# Designing a minibinder against a THUMP domain

The target is the THUMP domain of a probable tRNA sulfurtransferase from Streptococcus suis.

Target sequence: QEVSASLKKIFGIQNFAPSYKIEKSVPALKEAVVEIMQTIYKEGMTFKIAARRSDHSFELDSRDLNQVLGDAVFTAIPNVQVQMKSPDITLRVEIRPDAAYISHEE

Starting binder sequence: MSTLAREHAELIEDVDRMMRRAKAAGRPEFIPYARQLKRDVLRIARRLGNAGRMSLAELHRRGYFLWVDVESSLEKTQAAREAAAQ

Computed backbone of the complex, before any changes:
Amino acid sequence: QEVSASLKKIFGIQNFAPSYKIEKSVPALKEAVVEIMQTIYKEGMTFKIAARRSDHSFELDSRDLNQVLGDAVFTAIPNVQVQMKSPDITLRVEIRPDAAYISHEE
Amino acid sequence: MSTLAREHAELIEDVDRMMRRAKAAGRPEFIPYARQLKRDVLRIARRLGNAGRMSLAELHRRGYFLWVDVESSLEKTQAAREAAAQ
């Protein structure tokens, strides 16, 4: 495991990229994106969050998710840089009916 | 050119791209903020050298939140155009 035991990779539920299954709550999502970023980030890398929902009943829409989760990353990694076209790291966050899923590979 | 100027060159490129996309989509309300952000990046790069790294971090944060709002607005505009075309 590249991240803590609370963040388990799930192979076989994605199209050829691993995802972390996360409790569907804003605090859990904030903790997860921060922990993942702190594990894979190296000084000078650029990032963005790409959030989407297939469960439209979740309390935040995609815009609010991008804002809240990005803010958590900036708070935890104050010198992180952004790139919108070709970042070094894209944290893809998907809110599904059963859980949230975060991936960063490919 | 200073190291700081090189480190923020990608942010300048992103801001220019966002301005072009917003203008092409008929959303000029983001242009004044994006222009000011670009001016602030260039001003800081010229004046602060190594002491400006925290200021550069803040400018990246501002660029990110601009991107969030621009993308959300463009998505809504596209959805409205698709609905109207039916």
């Amino acid at each position: 495991q590249e991240v803590s035991a609370s963040l388990k990779k799930i192979f076989g539920i994605q199209n050829f990229a691993p995802s972390y299954k996360i409790e569907k709550s804003v605090p859990a999502l904030k903790e997860a994106v921060v922990e993942i970023m702190q594990t894979i980030y190296k000084e000078g890398m650029t990032f963005k969050i790409a959030a989407r929902r297939s469960d439209h009943s979740f309390e935040l829409d995609s815009r609010d998710l991008n804002q809240v989760l990005g803010d958590a990353v900036f708070t935890a990694i104050p010198n992180v840089q952004v790139q919108m076209k070709s970042p070094d790291i894209t944290l893809r966050v998907e809110i599904r009916p059963d859980a949230a899923y975060i991936s960063h590979e490919e | 050119m200073s190291t700081l100027a090189r480190e923020h060159a990608e942010l300048i490129e992103d801001v220019d791209r966002m301005m072009r996309r917003a203008k092409a989509a008929g959303r000029p309300e983001f242009i004044p903020y994006a222009r000011q952000l670009k001016r602030d990046v260039l001003r800081i790069a010229r004046r602060l050298g190594n002491a400006g790294r925290m200021s550069l971090a803040e400018l990246h944060r501002r660029g990110y939140f601009l991107w969030v709002d621009v993308e959300s607005s463009l998505e809504k505009t596209q959805a409205a155009r698709e609905a109207a075309a039916q």

All structures and binding changes here are computed predictions, not measurements.

## Helix 1 and the surrounding scaffold

True or false: mutating the binder with R17W, P28T and Y33E weakens its hold on the target? False; it is predicted to bind more strongly, and this candidate becomes the reference, the design that further mutations build on and are judged against. On helix 1, R17 rests against target K85, whereas W17 also reaches target M84. An aromatic ring plausibly suits methionine and the hydrocarbon stem of lysine better than another positive charge does. Loop position 28 and helix 2 position 33 make no lasting contact, but their share of the gain cannot be separated out.

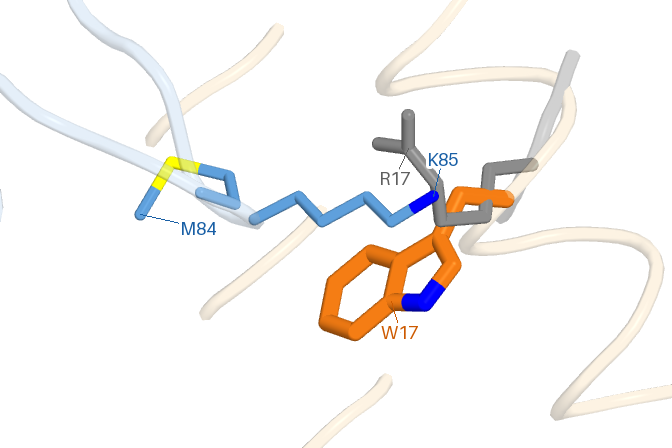
R17W beside target M84 and K85, with the old side chain gray, the new one orange and target residues blue. Only one of the repeated predictions is pictured each time, with dashes for its possible hydrogen bonds; a bond that most other predictions lack is treated as absent in the text.

Would M19R impair recognition of the target? Probably so, the prediction suggests, and the reference stays. Neither methionine nor arginine at this helix 1 position steadily touches the target. Elsewhere, binder E13 gains a salt bridge to target K85 and binder Y64 loses target M84, but these shifts offer no clear explanation.

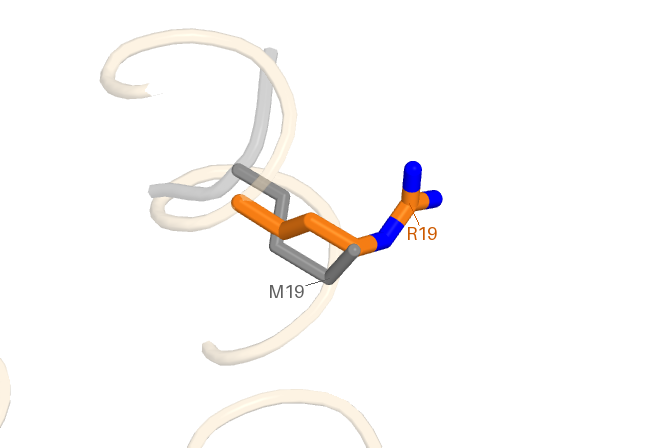
M19R, with no target residue near enough to draw.

After E7Q and H8A, does binding go down? No, predicted binding stays about level, and neither mutation is kept. Binder E7 already lies against target Q81, and glutamine adds a hydrogen bond to it, while position 8 has no stable contact either way. An extra hydrogen bond need not bring a gain, perhaps because exposed polar groups bond just as well to water.

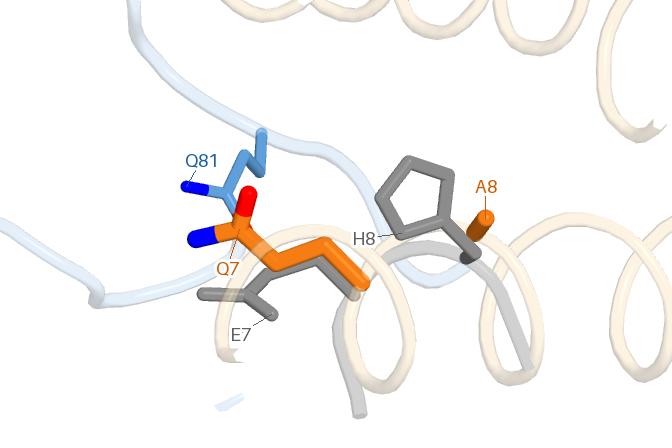
E7Q and H8A, shown with target Q81.

## Helix 3 and its partners on helix 1

With E7H, Y64A and V68Q, does the binder become less sticky? Yes, it is modelled as far less sticky, with no reliable bound arrangement, and the candidate is dropped. In the reference, binder Y64 lies across target N66, G70, F74, V82 and M84 and hydrogen bonds to the N66 backbone, while binder V68 meets target R63, N66 and Q67. Alanine cannot fill the space of that ring, a likely cause, although the other mutations may contribute.

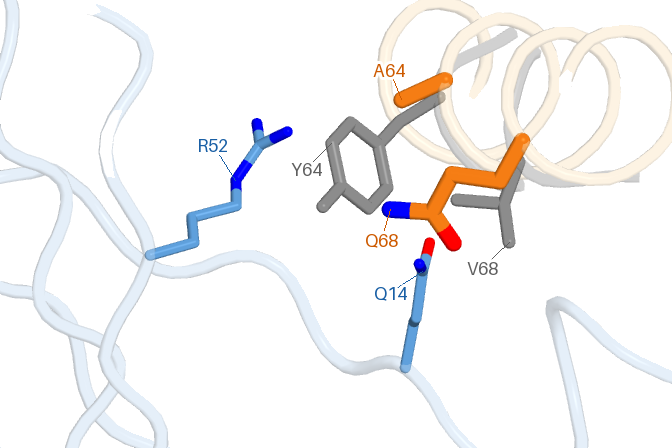
Y64A and V68Q, with the old binder laid onto the new pose and target Q14 and R52 drawn.

Is the combination of W67M, V68H and D69Q deleterious? Yes, it is predicted to be, so the reference stands. Binder M67 keeps target M84 but trades K48 and N66 for V82. Binder H68 hydrogen bonds to the backbone of target I49 while leaving R63 and Q67. Binder D69 forms a salt bridge with target R63, which neutral Q69 only grazes. Losing that charge pair may matter, though it is not tested alone.

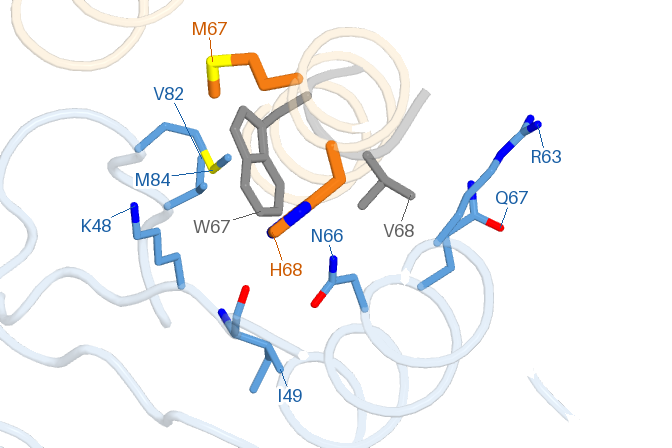
V68H and W67M among target K48, I49, R63, N66, Q67, V82 and M84.

Is it true that W67F makes a weaker binder? No, it makes a slightly stronger one in the prediction, and joins the reference. Tryptophan touches target K48, N66 and M84, whereas phenylalanine settles against V82 and M84. Nearby, binder Y64 exchanges target M84 for F47. The smaller, wholly nonpolar ring may fit this hydrophobic patch a little more comfortably.

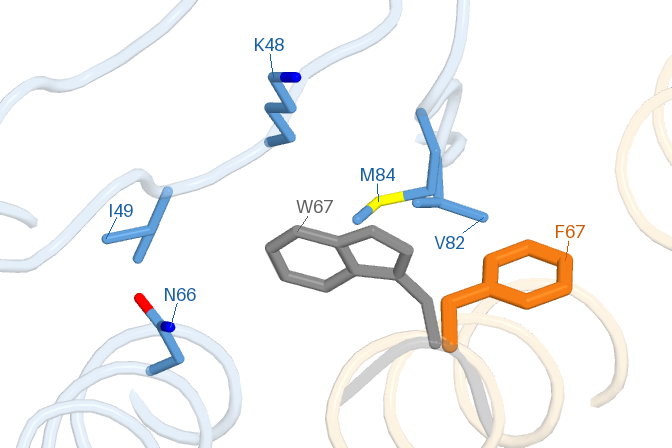
W67F with target K48, I49, N66, V82 and M84.

Would E10R, A22L and F67W together impair recognition? Yes, computed recognition suffers, and none is retained. Binder E10 only brushes target Q83, while R10 hydrogen bonds to target Q81; binder position 22 makes no regular contact. The restored tryptophan leaves target V82 for K48. This agrees with the mild preference for phenylalanine, but the helix 1 mutations may add to the loss.

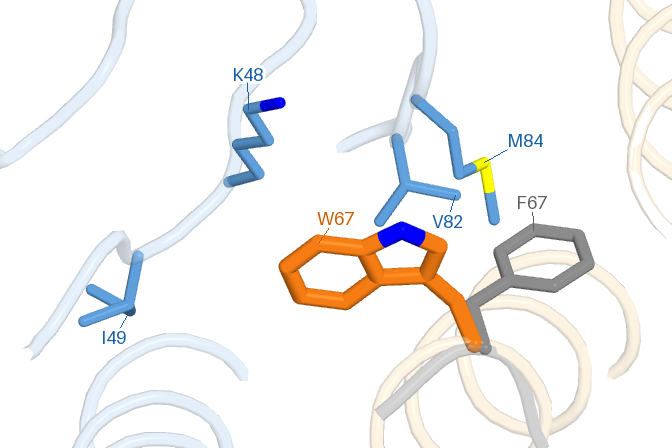
F67W with target K48, I49, V82 and M84.

Does binding fall after D14F, R61L and Y64V? Yes, predicted binding falls sharply, leaving no trustworthy pose, and the reference is unchanged. Binder D14 hydrogen bonds to the backbone of target M84 and K85, which a phenylalanine side chain cannot do. Leucine cannot reproduce the salt bridge from binder R61 to target D71, and valine lacks the reach of binder Y64. Any of these losses could be responsible.

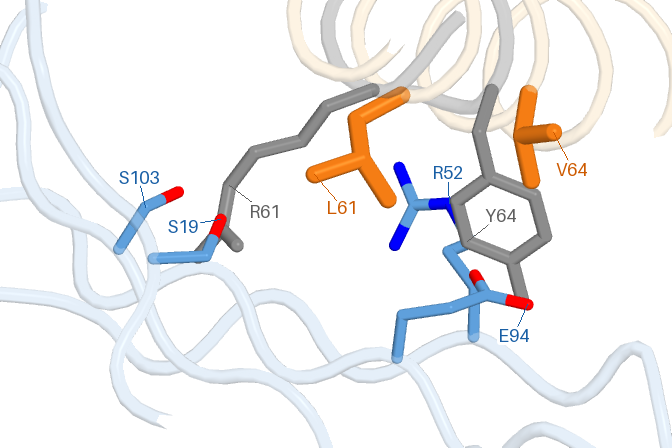
Y64V and R61L, with the old binder laid onto the new pose and target S19, R52, E94 and S103 drawn.

Is a binder carrying W17Y, R61N and F65S less sticky? Yes, it is expected to be far less so, and is set aside without a dependable placement on the target. In the reference, W17 covers target M84 and K85, R61 engages target D71 and F74, and F65 leans on target Q67 and D71. Every replacement is smaller, so support may be lost on both helices at once.

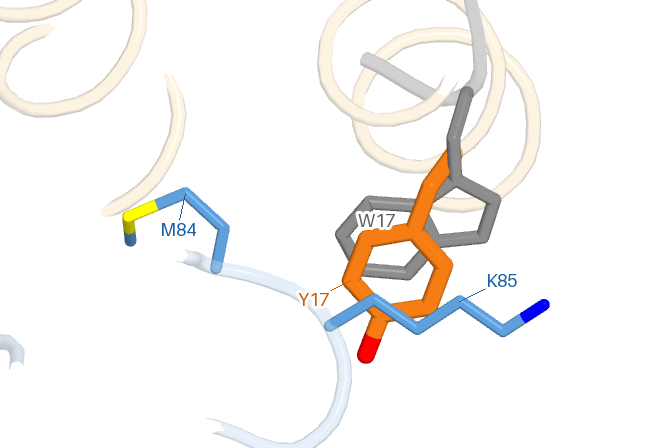
W17Y beside target M84 and K85.

Is R61L alone deleterious? Yes, severely so in the prediction, and arginine stays. Binder R61 pairs with target D71 and lies against target F74; with leucine, no convincing complex forms. The site appears to need arginine's length, charge or both. This mutation could by itself account for the earlier collapse with D14F and Y64V, so that candidate says little about those two.

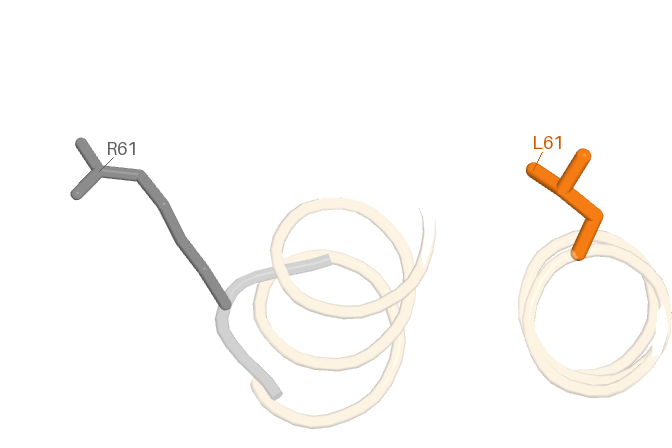
R61L, with the old binder laid onto the new pose and no target residue near enough to draw.

## Positions outside the contact surface

True or false: E13D with S55A weakens the binder? False; predicted binding becomes far stronger, and both mutations enter the reference. Neither position holds a steady contact before or after, and the only addition is binder A57 against target N79, which hardly explains so large a gain. Alanine favors helices more than serine does and might steady helix 3, but its effect cannot be separated from that of E13D on helix 1.

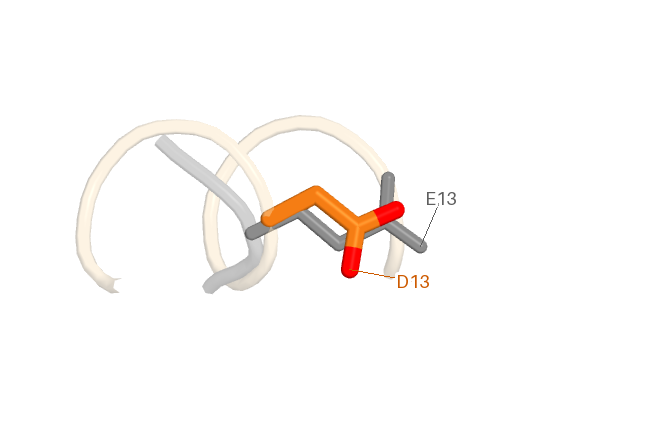
E13D, with no target residue close enough to show.

Would L42R hinder recognition of the target? No, modelled recognition holds roughly steady, and the mutation is not adopted. This helix 2 position has no persistent target partner with either side chain. Binder M1 picks up target E43 and G44, and binder E7 hydrogen bonds to target Q81, without evident benefit.

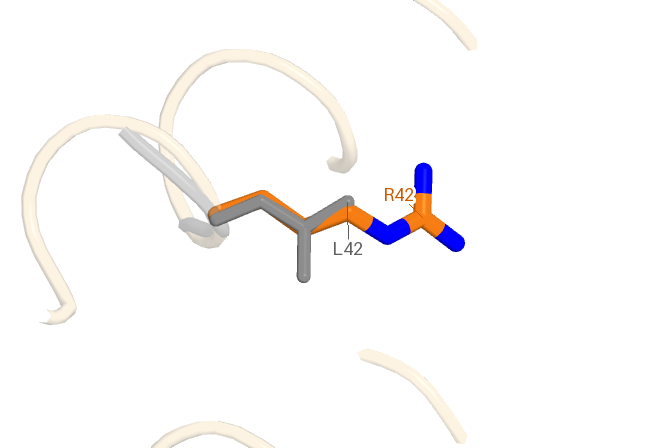
L42R, with no target residue within drawing range.

## The center and rim of the interface

Does binding drop after Y64W? No, it is computed to stay about level, and the reference keeps tyrosine. Tryptophan preserves the hydrogen bond to the backbone of target N66 and the packing against G70, F74 and V82. It gives up target F47 and reaches K48, I49 and M84. The site seems to accept either large aromatic residue, with no reward for the wider coverage.

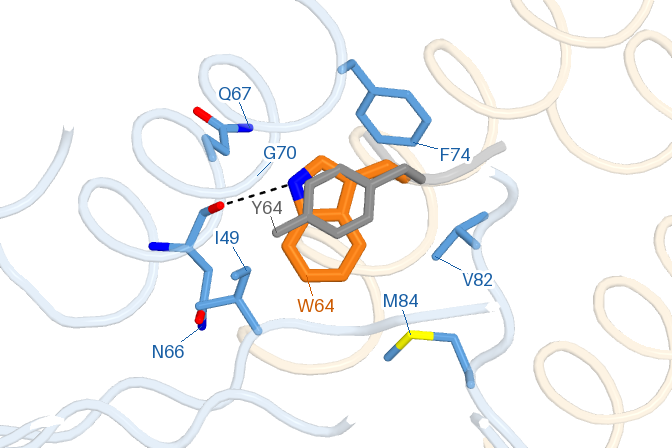
Y64W among target I49, N66, Q67, G70, F74, V82 and M84.

Do A57Y and F65T make the binder less sticky? No, it is predicted to be about equally sticky, and neither is carried forward. Binder Y57 touches target N79 as alanine does, while binder T65 hydrogen bonds to target Q67 and loses D71. The salt bridge from binder R61 to target D71 also disappears. Either the new interactions compensate, or arginine's value goes beyond that charge pair.

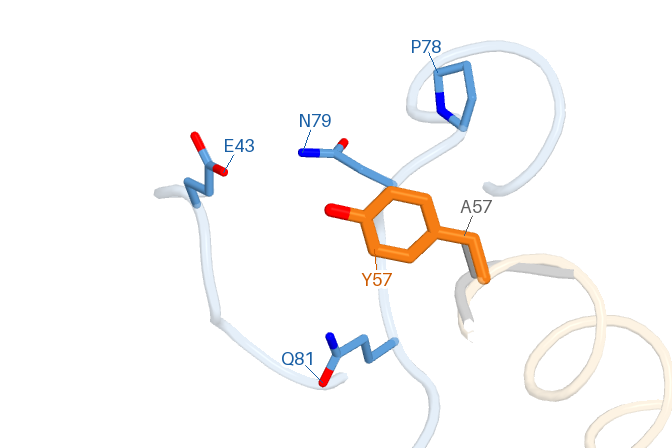
A57Y with target E43, P78, N79 and Q81.

Is E7Q on its own deleterious? Yes, predicted binding is worse, so glutamate remains. Binder E7 now only skims target Q81, whereas Q7 presses against it and forms a hydrogen bond; binder D69 also gains a hydrogen bond to target Q67. These contacts do not explain the loss. The mutation was neutral alongside H8A in an earlier reference, so its effect may depend on context.

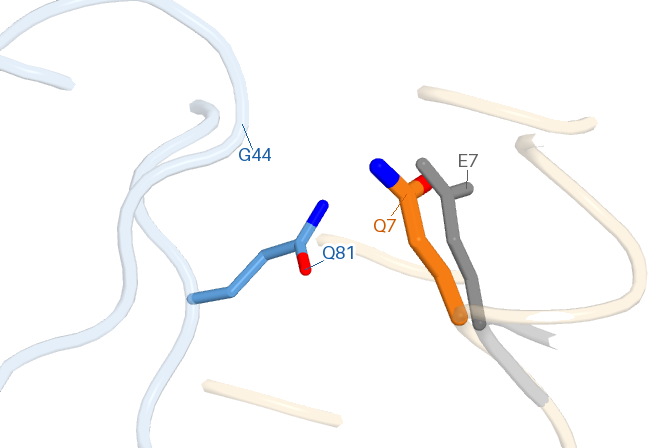
E7Q with target G44 and Q81.

## The whole interface

The best design carries E13D, R17W, P28T, Y33E, S55A and W67F. It is predicted to bind far better than the starting binder, with a confidently modelled interface.

Final binder sequence: MSTLAREHAELIDDVDWMMRRAKAAGRTEFIPEARQLKRDVLRIARRLGNAGRMALAELHRRGYFLFVDVESSLEKTQAAREAAAQ

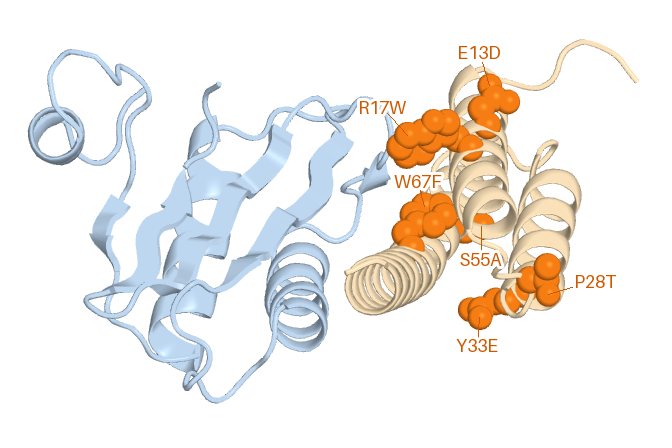
The final complex, with the target pale blue, the binder pale orange and side chains that differ from the start as orange spheres.

The predictions favor a binder whose helix 3 presents arginine at 61 to target D71 and F74, and a large aromatic residue at 64, tyrosine or tryptophan, to target N66, G70, F74 and V82. At binder position 67 they slightly prefer phenylalanine to tryptophan, against target V82 and M84. With less certainty, since these positions change only in groups, they favor tryptophan at 17 over target M84 and K85, compact valine at 68 and aspartate at 69 opposite target R63. Binder D14 and H60 supply hydrogen bonds to the target backbone, though neither is tested alone.

The predictions argue against leucine at binder position 61 and against combinations that shrink 61 or 64. Extra hydrogen bonds to target Q81 bring no predicted gain in these candidates, whereas small changes outside the contact surface, such as the pair E13D and S55A, can bring a large one.